The target is the bacterial DNA polymerase III of the PolC type.

Target sequence: MPSGLSFTAIDFETATANQNSACAIGLVVVEQGIIVDEFYSLIQPPHNQYMWQTTRVHGIRPRDTASAPTFKQLFPQIYPLISNRLMVAHNELFDRGVLRKTMHYYNLPYESLGLNEKWECTFRIYQGKGFKPARLNACCEVLGIELNHHEALSDARACANLYLRHADVPSLA

Starting minibinder sequence: QTDEEIIALARSLRDKYSARLREQLGPEAPLVAGGRPRTPRAERAARALSQLDDLAQFVQKNDDAWTAEDVVEFFEQIYFGQ

Folding the sequences together gives this model.
């Protein structure tokens, strides 16, 4: 049964703990309950600089992004997929911060996107349903959602599916 | 239950070091707010406060990837690197 929900789910990977350091993006565009578009790209982060701890998590290294586009170069492709849309993320505070700070680093106007001040957060939604832990891979395991965790598009798609289903997933306690 | 413990640890360290930075600023603590004149000292503290907040979010995003020792090290590098 398709839902009537229309939104864009987003996931970033970051190269350092600095939120301007996006190094991969996944976007999943949903219209009236149906995934209608998906986008994935590596991103060359500022100075192509990585901390080893992030590479351990997502497997992206400086050599993988040495020839990747910067966020500024990708922005024309990203803008139509997110502008004026309901945004959804798993831990939205993090991904919203990454988007804003990465845009500011490149002097791109975050306010032009027409986004809500806060986004929909599948971590908070599922935590409120009693999922413990509520991290993405734990929720997906319980619900039987396929996931290649720490790959930005797979994570964004899982987040989209969590949001699509949330009204029908009962509280666990 | 290490996930919840890791997130709680990160938030506790953020709060602890943020409080210490604000205490160290003393009368300059209001100067870290946007729109006010800033001294170089207040600007460094404002950056550190922002970094501590970002680090707590970073830890939570991948809370199954870190040990408690990793988290302590991340926060100490920010705070003592000031």

Every structure and outcome here is a computed view of the interface, not a laboratory measurement.

## Trial 1: Q1H

Q1H replaces the binder's first residue, a glutamine with no lasting contact with the target. The mutation is expected to leave the complex about as stable as before, so the starting design remains the current lead. His1 finds no steady partner either, which probably explains the result.

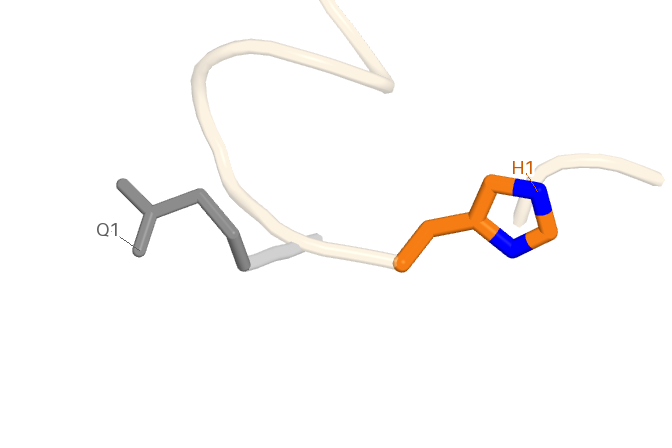
Q1H, with the old side chain in gray overlaid on the new pose and the new one in orange; target residues, otherwise blue, are too distant to appear. These views use one predicted model apiece and draw its polar contacts as dashes; the description keeps to bonds found in a majority of the models.

## Trial 2: W66L

W66L shrinks a binder loop residue that rests against the target's Gln53 and Val57. Relative to the current lead, it is predicted to favor complex formation, and it is carried forward. Leu66 keeps only the Val57 contact. Elsewhere, binder Asp54 gains a hydrogen bond to the backbone of target Gln19, and binder Leu55 and Phe58 reach target Ala17 and Val57, although binder Asp64 loses its salt bridge to target Arg135. Removing the bulky indole may let the binder's second helix settle more snugly.

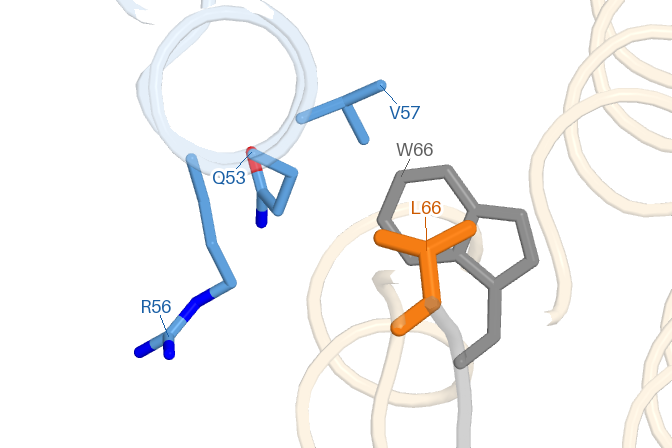
W66L beside target Gln53, Arg56 and Val57.

## Trial 3: Q57I

Q57I alters the binder's second helix, where Gln57 hydrogen-bonds to target Gln19 and touches target Leu93. Predicted binding is weaker. Ile57 lies against target Leu93 and Phe94 but cannot make the hydrogen bond, and the one between binder Gln60 and target Asn91 also goes. Isoleucine branches close to the backbone, a shape that may fit this helical site poorly.

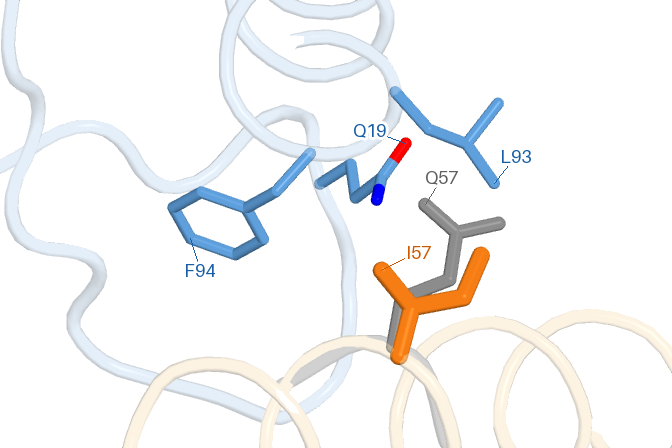
Q57I with target Gln19, Leu93 and Phe94.

## Trial 4: F74R

F74R puts a charge in the binder's third helix, where Phe74 nestles among target Ala17, Met51, Gln53 and Thr54. The mutation is expected to weaken the complex greatly. Arg74 only grazes Met51, and binder Phe58 and Leu66 both lose hold of target Val57. A flexible, charged side chain apparently cannot stand in for a ring that fills this patch and supports the packing around it.

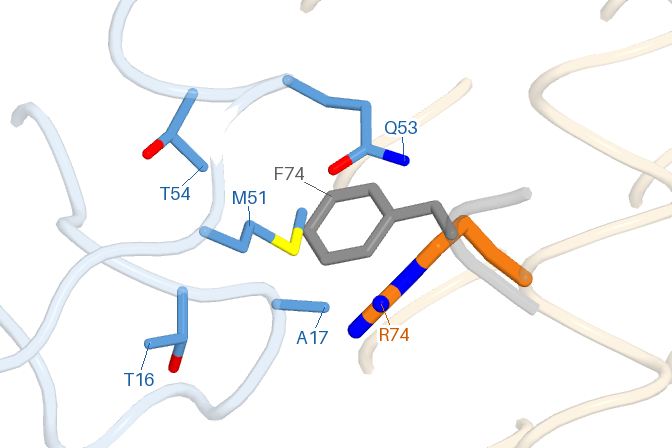
F74R with target Thr16, Ala17, Met51, Gln53 and Thr54.

## Trial 5: D54L

D54L replaces an aspartate in the binder's second helix that forms a salt bridge with target Lys101 and a hydrogen bond with the backbone of target Gln19. Compared with the current lead, it strongly disfavors complex formation in the prediction. Leu54 touches both residues but makes neither polar interaction, and binder Gln60 loses its bond to target Asn91. Leucine probably adds too little packing to repay these losses.

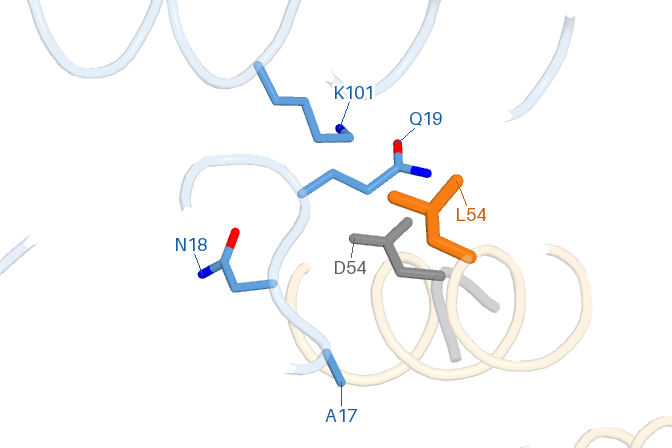
D54L near target Ala17, Asn18, Gln19 and Lys101.

## Trial 6: K61E

K61E reverses a charge at the end of the binder's second helix. Lys61 forms salt bridges with target Asp11 and Asp95, hydrogen-bonds to the backbone of target Phe12 and lies along target Phe94. Computed binding is far weaker. Glu61 keeps the Phe94 contact and bonds to target Asn91, but its carboxylate sits close to both aspartates. Trading attraction for repulsion is the likely cause.

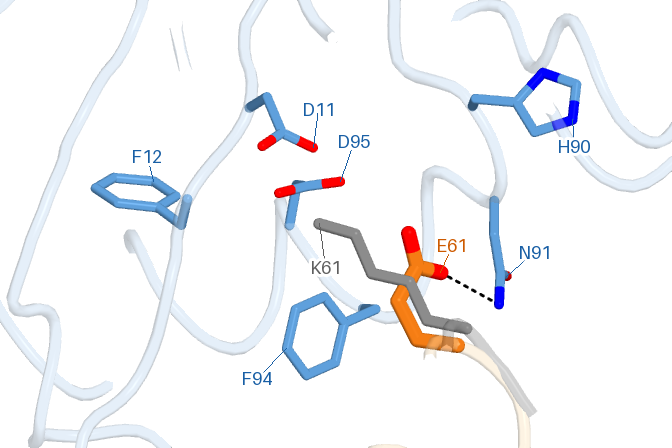
K61E among target Asp11, Phe12, His90, Asn91, Phe94 and Asp95.

## Trial 7: D70E

D70E lengthens an acidic side chain in the binder's third helix that leans on target Arg56 and pairs with its charge. The complex is expected to be essentially as strong as before, and the mutation is not kept. Glu70 retains both the packing and the salt bridge, suggesting that the flexible arginine accommodates either length.

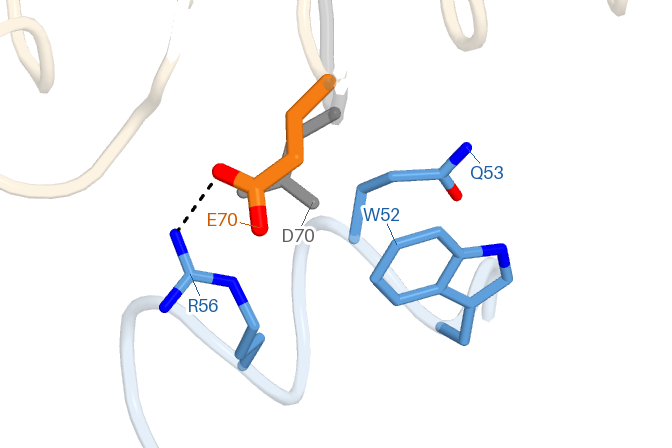
D70E beside target Trp52, Gln53 and Arg56.

## Trial 8: D63P

D63P falls in the loop between the binder's second and third helices, where Asp63 just brushes target Arg135. Relative to the current lead, it is predicted to favor complex formation, and it joins W66L in the lead. Pro63 rests against Arg135, while binder Asp64 regains its salt bridge to that arginine and switches its hydrogen bond from target His150 to Asn137. Proline restricts the backbone and may hold the loop in a shape that presents Asp64 well.

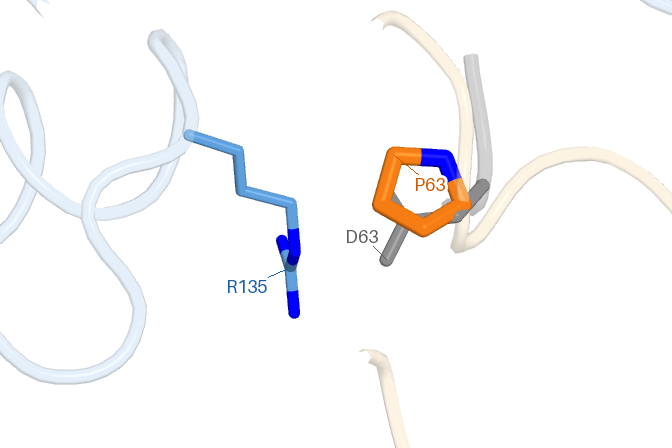
D63P next to target Arg135.

## Trial 9: D54F

D54F puts an aromatic ring in place of the binder aspartate that links to target Lys101 and the Gln19 backbone. Modelled binding is about the same, so Asp54 stays. Phe54 spreads across target Thr14, Ala17, Asn18, Gln19, Phe94 and Val98. The aspartate's polar links vanish, as do hydrogen bonds from binder Ser50 and Gln57. The ring's broad packing plausibly compensates in a way that leucine, tested on the previous lead, could not.

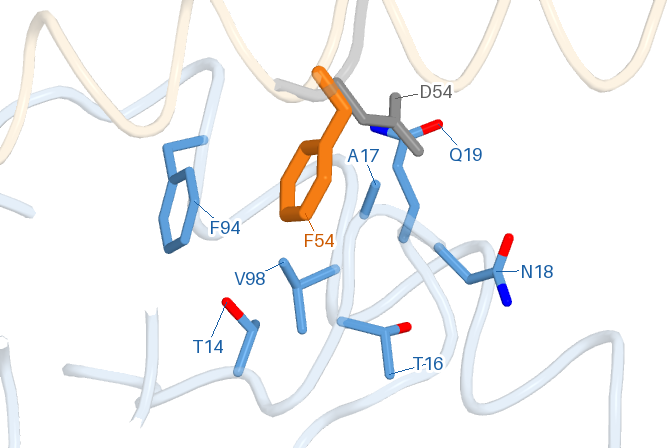
D54F with target Thr14, Ala17, Asn18, Gln19, Phe94 and Val98.

## Trial 10: Q51F

Q51F changes a glutamine in the binder's second helix that lies against target Asn18. It is expected to weaken the complex. Phe51 makes no consistent contact, and binder Asp54 and Lys61 lose their hydrogen bonds to the backbone of target Gln19 and Phe12, respectively. Other contacts form, including one from Lys61 to the backbone of target His90, but they seem not to make up for the disturbance.

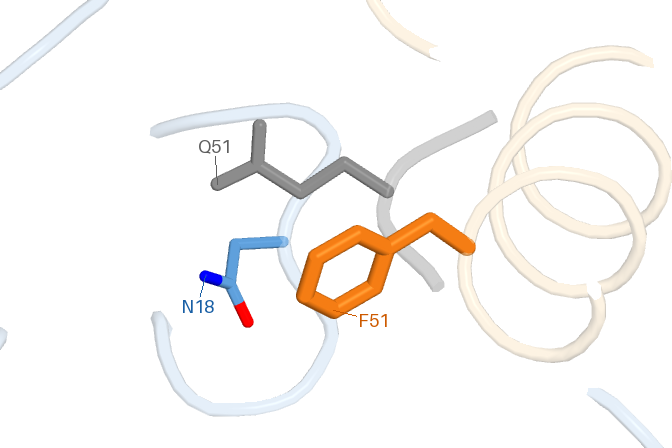
Q51F near target Asn18.

## Trial 11: D3T

D3T removes a charge from the binder's first helix, where Asp3 touches target Arg135 and forms a salt bridge with it. Against the current lead, the mutation is predicted to disfavor complex formation. Thr3 still touches Arg135 and hydrogen-bonds to it, but binder Asp64 no longer packs against that arginine. A neutral hydroxyl is probably a poorer partner for it than a carboxylate.

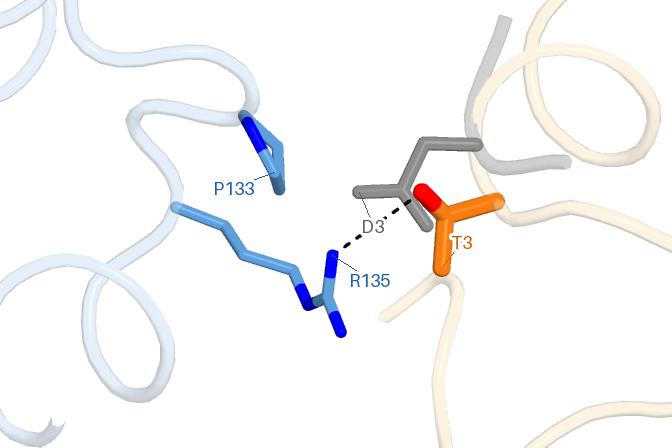
D3T with target Pro133 and Arg135.

## Trial 12: Q57L

Q57L returns to the binder glutamine that bonds to target Gln19 and touches target Leu93. Predicted binding is about the same, and the current lead stands. Leu57 keeps the Leu93 contact and gives up the Gln19 bond, while binder Gln60 gains one to target Asn91. The Gln19 bond thus appears dispensable, which points to shape as isoleucine's problem, though that trial used an earlier lead.

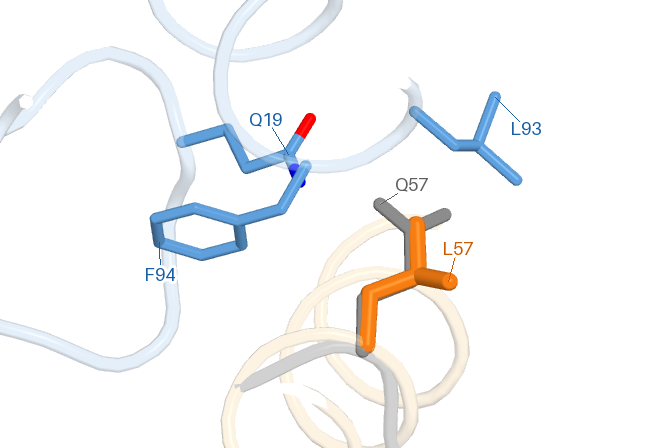
Q57L beside target Gln19, Leu93 and Phe94.

## Trial 13: A65D

A65D adds a carboxylate to the binder loop, where Ala65 touches target Val57. It is expected to make little difference to the complex and is not carried forward. Asp65 stays against Val57 and hydrogen-bonds to target His150, while binder Leu66 loses contact with target Arg56. The gain and the loss may roughly cancel.

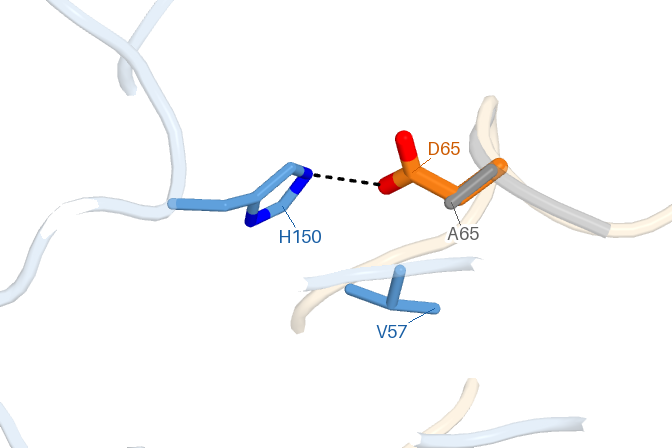
A65D with target Val57 and His150.

## Trial 14: E73Q

E73Q neutralizes a residue in the binder's third helix that only skims target Trp52 and Gln53. In the prediction, complex formation seems unaffected, so the current lead keeps Glu73. Gln73 is just as peripheral, suggesting that this charge matters little. Binder Asn62 and Leu66 lose contact with target Val57 and Arg56, respectively, at no evident cost.

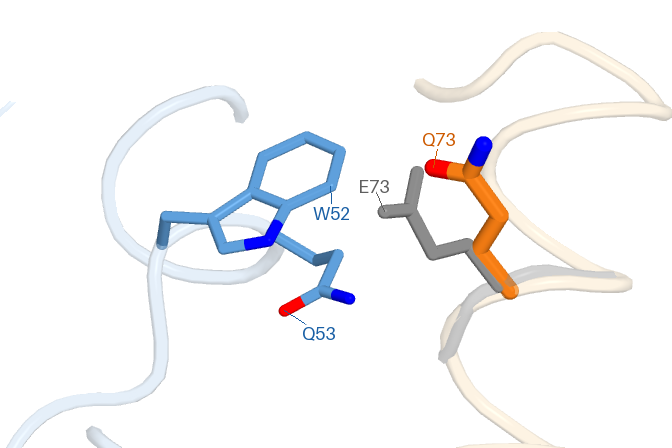
E73Q near target Trp52 and Gln53.

## Trial 15: L66F

L66F restores an aromatic ring to the binder loop, where Leu66 now touches target Gln53, Arg56 and Val57. Computed binding is about the same, and leucine stays. Phe66 contacts only Arg56, but new hydrogen bonds appear, including one from the backbone of binder Ala65 to that arginine. These may offset the lost packing, so the site seems to tolerate a ring smaller than tryptophan's.

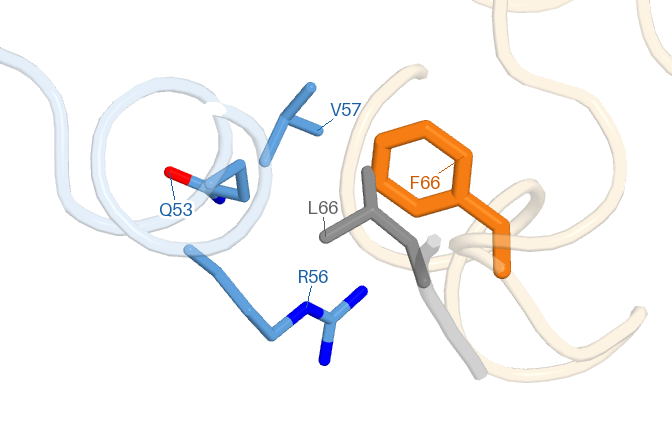
L66F beside target Gln53, Arg56 and Val57.

## Trial 16: D3E

D3E extends the binder aspartate paired with target Arg135 by one methylene group. The mutation is expected to weaken the complex. Glu3 keeps both the packing and the salt bridge, so its own contacts do not explain the result. As with D3T, binder Gln51, Lys61 and Asp64 lose packing against target Asn18, Asn91 and Arg135, respectively, hinting that aspartate's exact geometry matters beyond its charge.

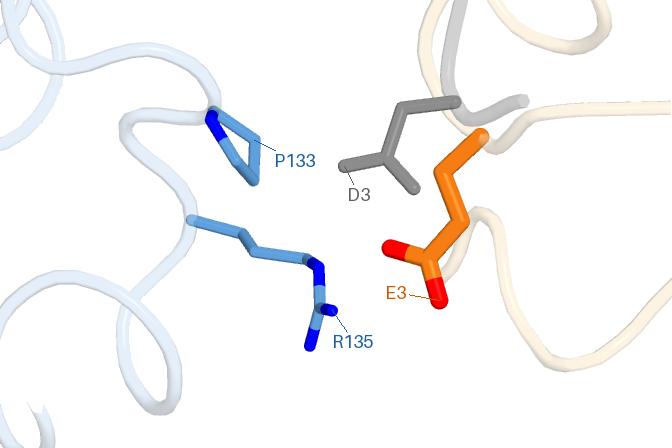
D3E with target Pro133 and Arg135.

## The best design and what the target favors

The best design carries W66L and D63P and is predicted to bind far better than the starting one.

Final sequence: QTDEEIIALARSLRDKYSARLREQLGPEAPLVAGGRPRTPRAERAARALSQLDDLAQFVQKNPDALTAEDVVEFFEQIYFGQ

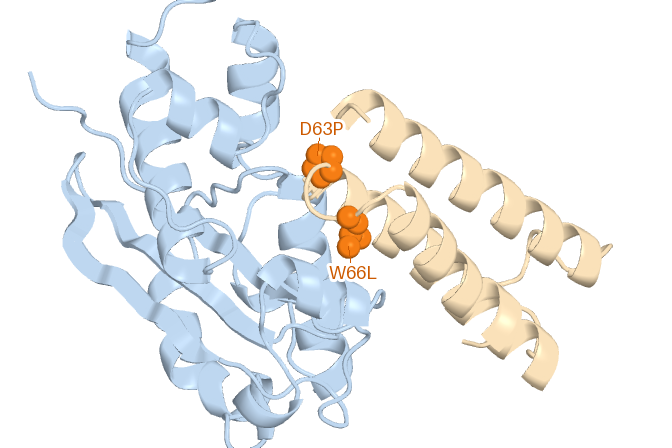
The whole final complex, with the target in pale blue, the binder in pale orange and the side chains from W66L and D63P as orange spheres.

The predictions favor a binder anchored at positions 61, 74 and 54. Lys61 supplies a positive charge for target Asp11 and Asp95, and Phe74 supplies a ring for the patch around target Ala17, Met51 and Thr54. Position 54 does equally well with aspartate, which pairs with target Lys101, or phenylalanine, which packs broadly.

Around target Arg135, the predictions prefer the binder's short Asp3 and a proline at 63, next to the salt-bridging Asp64. At binder position 66 they favor leucine over tryptophan, with phenylalanine comparable to leucine. Binder positions 1, 65, 70 and 73 tolerate the substitutions tried, without benefit.

The binder changes most disfavored in the predictions are glutamate at 61, arginine at 74 and leucine at 54. Isoleucine at 57, phenylalanine at 51, and threonine or glutamate at 3 carry smaller predicted costs and are also best avoided.